# Side-chain replacements in a minibinder against a histidine kinase/HSP90-like ATPase domain

The target was a histidine kinase/HSP90-like ATPase domain-containing protein from Steroidobacteraceae.

Target sequence: MSWNVAHRMTPESSEREIFSYSGAVSAGIVGATGESLRARLAMLNVESQRARKVFSSFVELAYNIIHHGEPEGARDVKIVRCGSIAVWEAGQRYHLRSQSLISAVNAPPIRQRLQALRDLTPEQIRFEFRLRLTNLQYAADDSPNGGAGLGLLTIARNAAEPIDFELSPVPSHDGRLQLIIHTVIQ

Starting binder sequence: MDDSEEDEEERIREFRRLIRQLYAKYDDDDDEDLIDELFYTFFDAVSRGNPEALDILKKLVNKD

Predicted starting complex, target first:
Amino acid sequence: MSWNVAHRMTPESSEREIFSYSGAVSAGIVGATGESLRARLAMLNVESQRARKVFSSFVELAYNIIHHGEPEGARDVKIVRCGSIAVWEAGQRYHLRSQSLISAVNAPPIRQRLQALRDLTPEQIRFEFRLRLTNLQYAADDSPNGGAGLGLLTIARNAAEPIDFELSPVPSHDGRLQLIIHTVIQ
Amino acid sequence: MDDSEEDEEERIREFRRLIRQLYAKYDDDDDEDLIDELFYTFFDAVSRGNPEALDILKKLVNKD
């Protein structure tokens, strides 16, 4: 006498990973990972406008790590910054999340900027985007290669809801903070 | 340092600069969609060093 009682698996998954990367982030890595992300979006038949938004937000998150992440050991040869970026689908929306370490000295201005972006309406984000484009020659905020702060504005412009973020001390108490940025594209 | 890595960094930097110049020059919604498409479709070619991709963008920036 036997019977089978273990059939109670719910088949529904609310999340599907599209792409993830963890490690050093450089212009070459952005090129390679970007190509892989585009191939995945095409394979999944993501609608053209949504795919473009996911891709451009991915690139700008990667450059945020390159420009603001804490270097890992290497100095004076080439600054190498590390982090991770994940892209997934949930509830017919696309999610991007980046994770990196930043110095405690750099945390207050980053927190202030992300808080300000989180509080802006879509119309205000477009206004700031246009204003920053016209004020390129006045972008003297010590972003040596950052396109006048347009990266976070591009991400915010693509987002279906305000950019979310978290800035928290790492457990080691070494004076660095973990920065997590999360954005949702519809 | 490998010169090809520096060349790739410079090409992508120039690409991003040209895209931003296009956004500054063309500001209605239909133009912005086209610029988003240019970024999406040209990124790989620029990253791999195709010289025609940057030349097309430079012509678009300089068009009357």
């Amino acid at each position: 006498m036997s019977w089978n009682v273990a059939h109670r698996m719910t088949p529904e998954s609310s999340e599907r990973e599209i792409f993830s990367y963890s490690g050093a982030v450089s212009a070459g890595i952005v090129g390679a990972t970007g190509e892989s992300l585009r191939a995945r979006l095409a394979m999944l038949n993501v609608e053209s406008q949504r795919a473009r938004k996911v891709f451009s937000s991915f690139v700008e998150l990667a450059y945020n790590i390159i420009h603001h992440g804490e270097p890992e050991g290497a100095r004076d040869v080439k600054i190498v910054r590390c982090g991770s970026i994940a892209v997934w689908e949930a509830g017919q929306r696309y999610h991007l999340r980046s994770q990196s370490l930043i110095s405690a000295v750099n945390a207050p201005p980053i927190r202030q900027r992300l808080q300000a972006l989180r509080d802006l309406t879509p119309e205000q984000i477009r206004f700031e985007f246009r204003l920053r484009l016209t004020n390129l020659q006045y972008a003297a905020d010590d972003s040596p290669n950052g396109g006048a702060g347009l990266g976070l504005l591009t991400i915010a412009r693509n987002a279906a809801e305000p950019i979310d973020f978290e800035l928290s001390p790492v457990p080691s108490h070494d004076g660095r903070l973990q920065l997590i940025i999360h954005t949702v594209i519809q | 340092m490998d010169d090809s890595e520096e060349d790739e960094e410079e090409r992508i930097r120039e690409f991003r600069r040209l895209i931003r110049q296009l956004y500054a020059k063309y500001d209605d919604d239909d133009d912005e969609d086209l610029i988003d498409e240019l970024f999406y479709t040209f990124f790989d070619a620029v990253s791999r060093g195709n010289p025609e991709a940057l030349d097309i963008l430079k012509k678009l920036v300089n068009k009357d």

All structures and outcomes described here were predicted computationally, and none was measured experimentally.

## 1. Design I12F/Y40L/R48M

Computationally, the binder carrying I12F/Y40L/R48M bound far less favorably than the starting sequence, which remained the working design. Originally, I12 rested against target Y63, Y40 lay among target R38, A51, R52 and F55, and R48 formed a salt bridge with target E35. The variant could not be placed reliably, and no single replacement could be blamed.

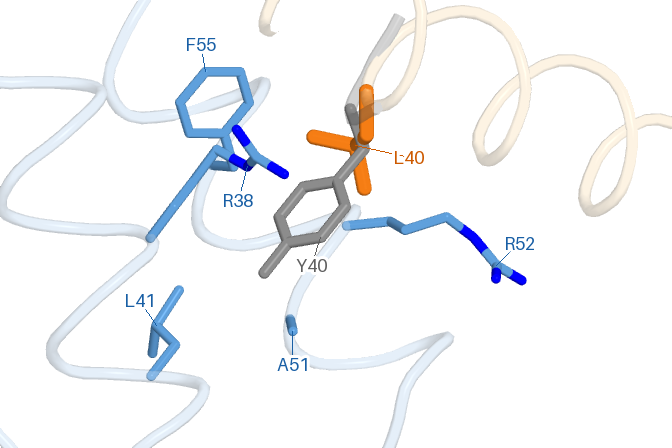
Y40L laid onto the earlier pose, with the old side chain gray, the new one orange and target R38, A51, R52 and F55 blue. Dashes in these pictures mark polar contacts in a single prediction; some don't hold up in repeat predictions, and the text doesn't count them.

## 2. Design Y40H/T41M/F43Y

The Y40H/T41M/F43Y variant was predicted to be a much weaker binder than the working design. H40 kept most of the tyrosine's contacts but lost target A51, and M41 made no steady contact. Y43 retained target F55 and V59 but lost V30 and G31. More polar rings may have suited this largely nonpolar patch poorly.

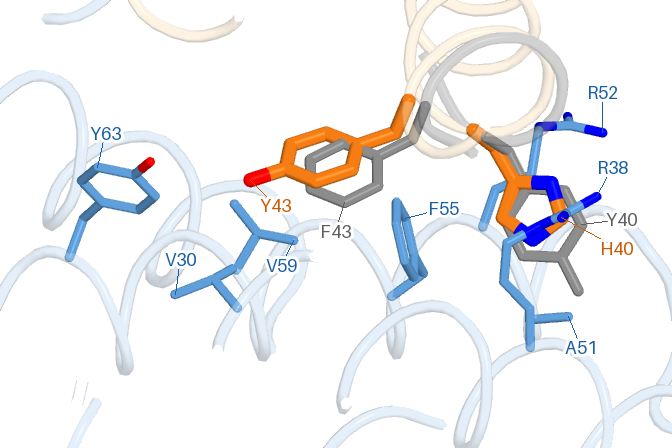
Y40H and F43Y with target V30, R38, A51, R52, F55 and V59.

## 3. Design Y23R/D27P

The Y23R/D27P variant was modelled to engage the target about as strongly as the working design, and was not kept. R23 preserved the tyrosine's packing against target F129 and L133, but lost a backbone hydrogen bond to target R130 and brought positive charge near target R157. P27, like the aspartate, only grazed the target.

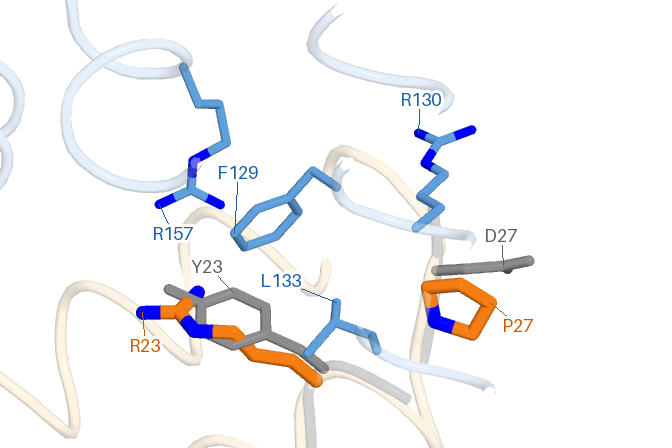
Y23R and D27P with target F129, R130, L133 and R157.

## 4. Design S47L

Once S47L was introduced, the predicted interaction was essentially unaltered, and the working design stood. Leucine settled against target G31, which serine had only brushed. Binder D44 and R48 lost their packing and salt bridge, respectively, with target E35, perhaps cancelling the gain.

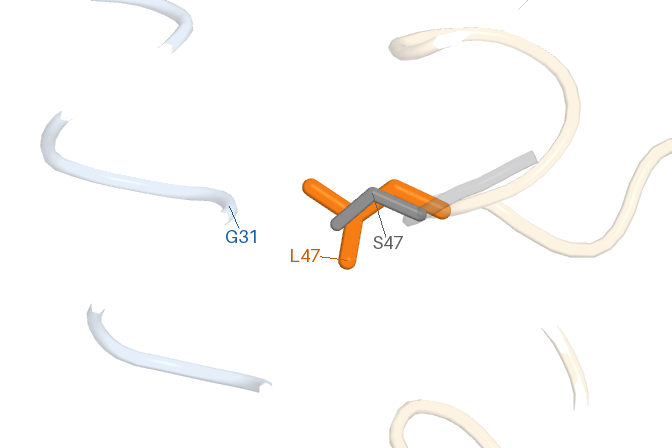
S47L beside target G31.

## 5. Design A24Q/D44P

Computationally, the binder carrying A24Q/D44P bound comparably to the working design and was set aside. Q24 reached further than alanine, contacting target L133 and hydrogen-bonding to its backbone. P44 lay against target E35 and R38, removing both a like-charge approach to the former and a salt bridge with the latter. Gains and losses may have balanced.

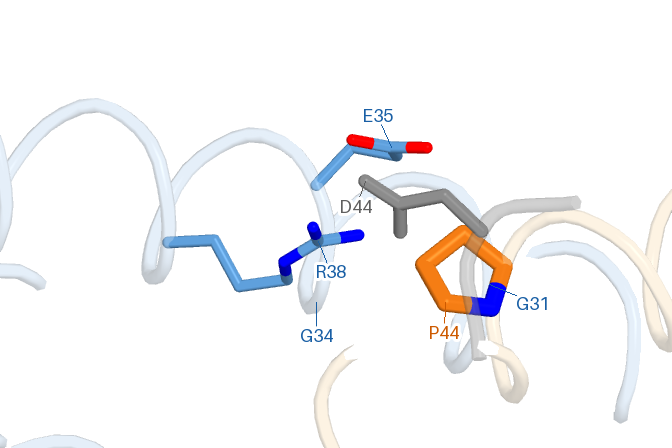
D44P with target E35 and R38.

## 6. Design R20Q/F39Y

The R20Q/F39Y variant was a weaker predicted binder than the working design. Q20 still met target L133 and L150, while Y39 kept the phenylalanine's contacts with target F55, S56 and V59 and added a hydrogen bond to target E60. These contacts did not explain the decline.

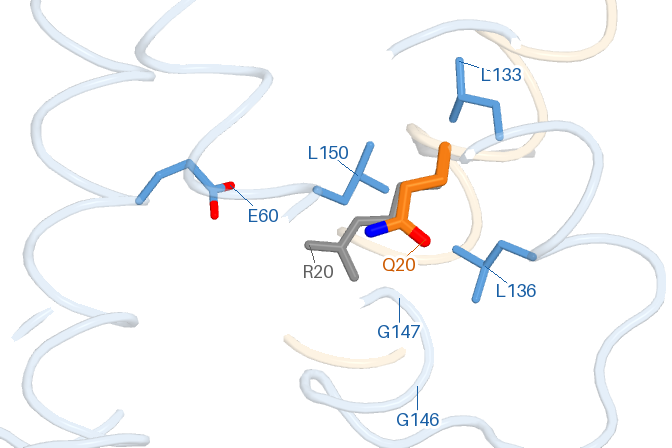
R20Q with target E60, L133 and L150.

## 7. Design D36L/A45P

The D36L/A45P variant was predicted to engage the target more strongly and became the working design. In helix 2, position 36 gave up a salt bridge with target R157 and extended its packing from target R52 to K53. Leucine plausibly suited the aliphatic stems of these basic residues. Position 45 made no steady contact before or after, although an indirect effect of proline remained possible. Binder D27 also gained a salt bridge with target R130 as binder E32 lost one.

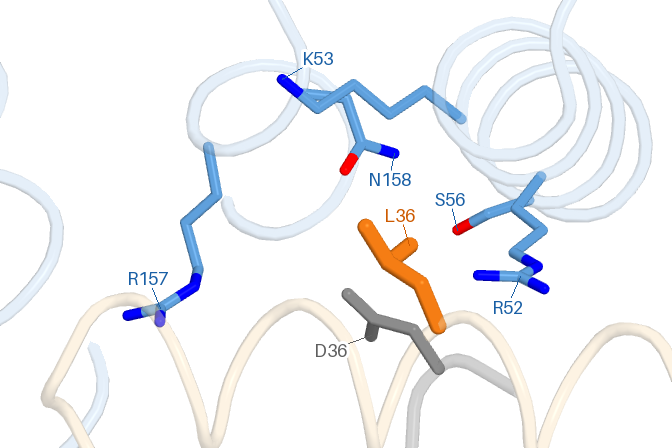
D36L with target R52, K53 and R157.

## 8. Design D27E/F43W

With D27E/F43W introduced, the modelled interaction weakened relative to the working design. E27 lost the aspartate's salt bridge with target R130 and backbone hydrogen bond to target R126. W43 spread beyond target F55 and V59 to V30, G31, G34 and R38, and hydrogen-bonded to the G31 backbone. Binder R20 meanwhile lost its salt bridge with target E60, so the larger ring may have disturbed the fit elsewhere.

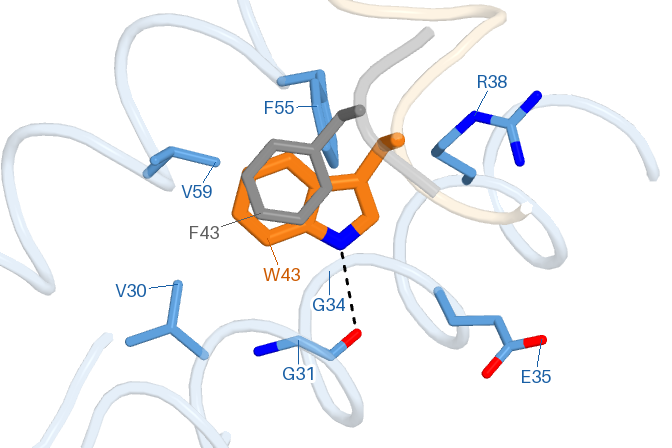
F43W with target V30, G31, G34, R38, F55 and V59.

## 9. Design Y23R

Computationally, the binder carrying Y23R alone bound far less favorably than the working design. The tyrosine in helix 1 had lain against target F129 and R157, and with arginine no dependable pose emerged. Repulsion from target R157 was a possible cause. The tolerance seen in design 3 may have depended on P27, or on binder D36, which had paired with R157 in the starting design.

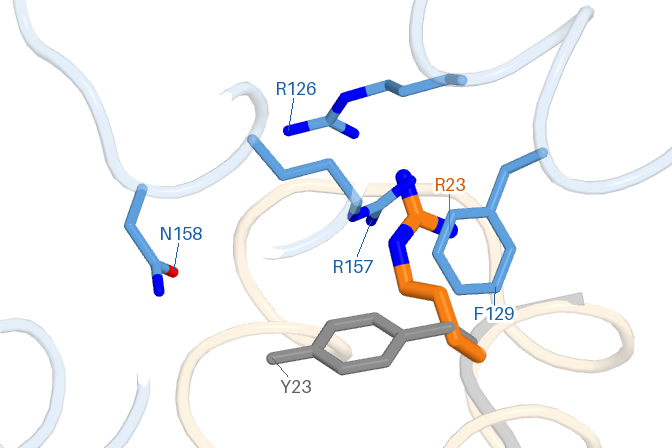
Y23R laid onto the earlier pose, with target F129 and R157.

## 10. Design D27W/Y40W/S47D

The D27W/Y40W/S47D variant was expected to be a weaker binder than the working design. W27 touched target R130 and T134 but lacked the aspartate's salt bridge and hydrogen bond. W40 kept the tyrosine's partners, adding target L41 and a backbone hydrogen bond to target R38, while D47 only skimmed target G31. As in design 8, the salt bridges from binder positions 20 and 27 disappeared, possibly outweighing the extra packing.

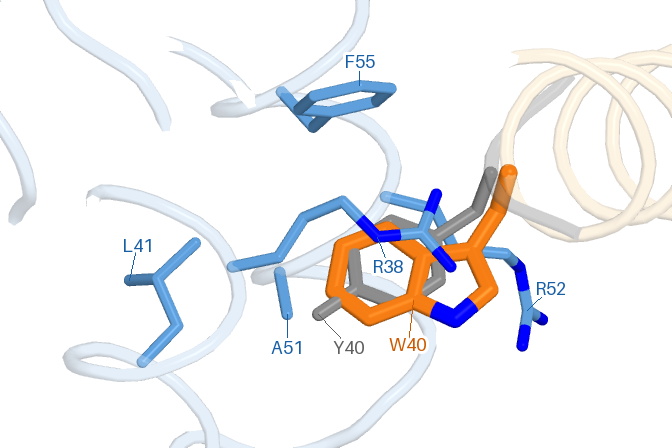
Y40W with target R38, L41, A51, R52 and F55.

## 11. Design E8I

The E8I variant engaged the target more strongly in the prediction and became the working design. Glutamate had contacted target A27, whereas isoleucine covered both A27 and G28. Binder E5 and I12 also closed onto target A27. These small residues offer an exposed, uncharged helical surface, which probably favored a hydrophobic partner.

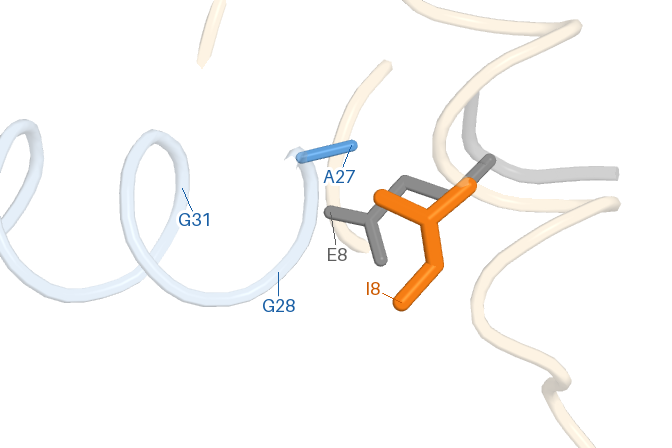
E8I with target A27 and G28.

## 12. Design E9R/D28S/D33E

Once E9R/D28S/D33E was introduced, the predicted interaction weakened sharply against the working design, and the pose shifted. E9 had contacted target A27 and hydrogen-bonded to target Y63, whereas R9 merely grazed target H67 and D141. E33 lost the aspartate's hydrogen bond to target Q49, and position 28 remained without steady contact. Binder E5 and I8 also lost contacts around target G28, suggesting that the start of helix 1 had loosened.

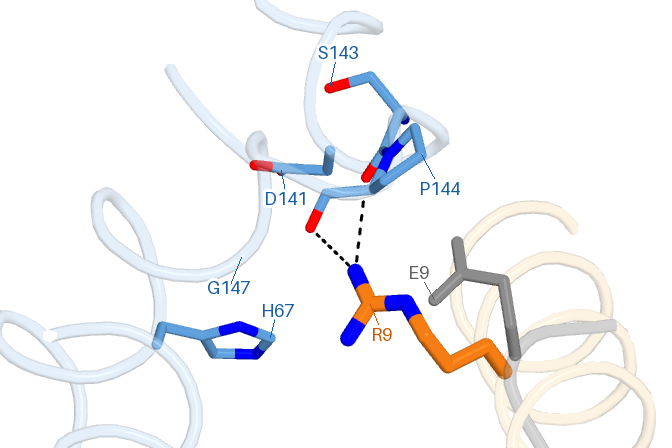
E9R with target H67 and D141, the old binder laid onto the new pose.

## 13. Design L36F

Computationally, the binder carrying L36F bound much less favorably than the working design. Phenylalanine kept target R52 but exchanged K53 for S56 and N158. Since this was the only replacement, the site appeared to accommodate a branched aliphatic chain better than a large, rigid ring.

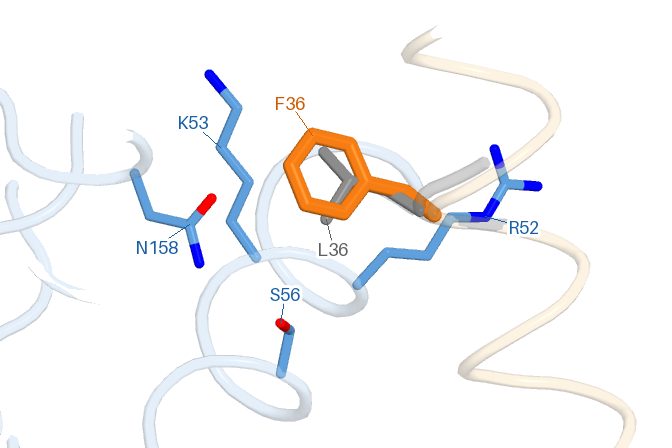
L36F with target R52, K53, S56 and N158.

## 14. Design M1N/Y23R

The M1N/Y23R variant was a far weaker predicted binder than the working design and had no reliable pose. M1 had made no steady contact, whereas Y23 had rested against target F129 and R157. Together with design 9, this pointed to the arginine as the likelier cause.

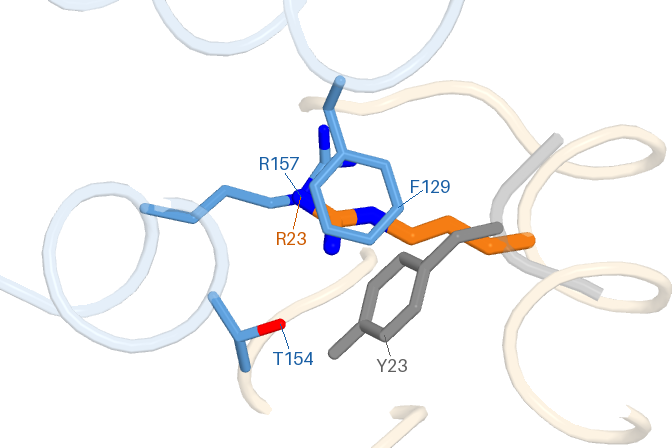
Y23R laid onto the earlier pose, with target F129 and R157.

## 15. Design D28S/D44V/R48K

The D28S/D44V/R48K variant was modelled to engage the target more strongly and became the working design. V44 kept the packing against target E35 and R38 but gave up the R38 salt bridge. K48 preserved the salt bridge with target E35, and S28 made no steady contact. Binder Y23 and T41 gained backbone hydrogen bonds to target R130 and R38, respectively. Removing an acid beside target E35 may have helped, but P44 had done so without net gain, and no replacement was isolated.

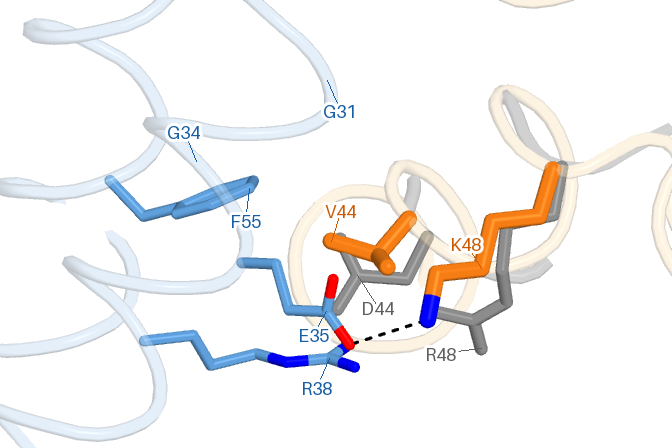
D44V and R48K with target E35 and R38.

## 16. Design E9R/N50D

With E9R/N50D introduced, the predicted interaction stayed about the same, and the working design was retained. R9 contacted target A27 as glutamate had, and position 50 had no steady partner in either form. Arginine was thus tolerated here, suggesting that E9R alone did not account for design 12.

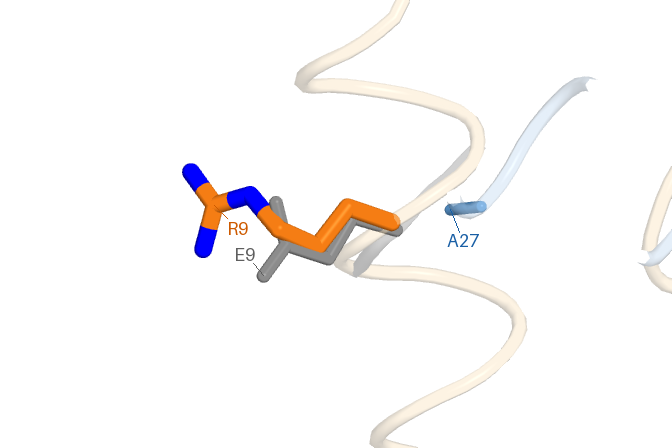
E9R beside target A27.

## The final design and the preferences of the target

Design 15 was the best overall, carrying E8I/D28S/D36L/D44V/A45P/R48K. It had a confidently modelled interface and was predicted to bind far better than the starting sequence.

Final binder sequence: MDDSEEDIEERIREFRRLIRQLYAKYDSDDDEDLILELFYTFFVPVSKGNPEALDILKKLVNKD

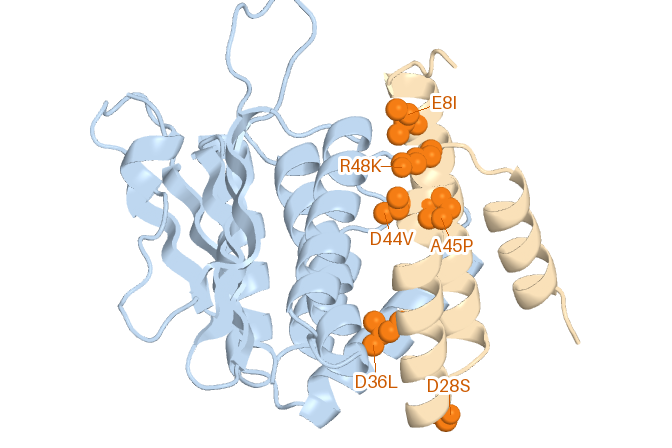
The final complex, with the target pale blue, the binder pale orange and the side chains that differ from the start as orange spheres.

In binder helix 1, the predictions favored isoleucine at position 8 against target A27 and G28, beside I12 on target Y63. They also favored retaining Y23 against target F129 and R157, where arginine was tolerated only in an early background. In helix 2, they favored leucine over phenylalanine at position 36, along target R52 and K53. F39, Y40 and F43 formed an aromatic core around target F55, and every design that altered them fared worse, although always with several replacements at once.

Around this core, the favored design matched charges, pairing binder R16 with target E60, K48 with target E35, D29 and E32 with target R126, and E37 with target R52. It placed a small nonpolar valine at position 44 against target E35 and R38. The predictions argued against positive charge near target R157, an aromatic ring at position 36 and, more tentatively, larger or more polar core rings or the loss of D27 beside target R130.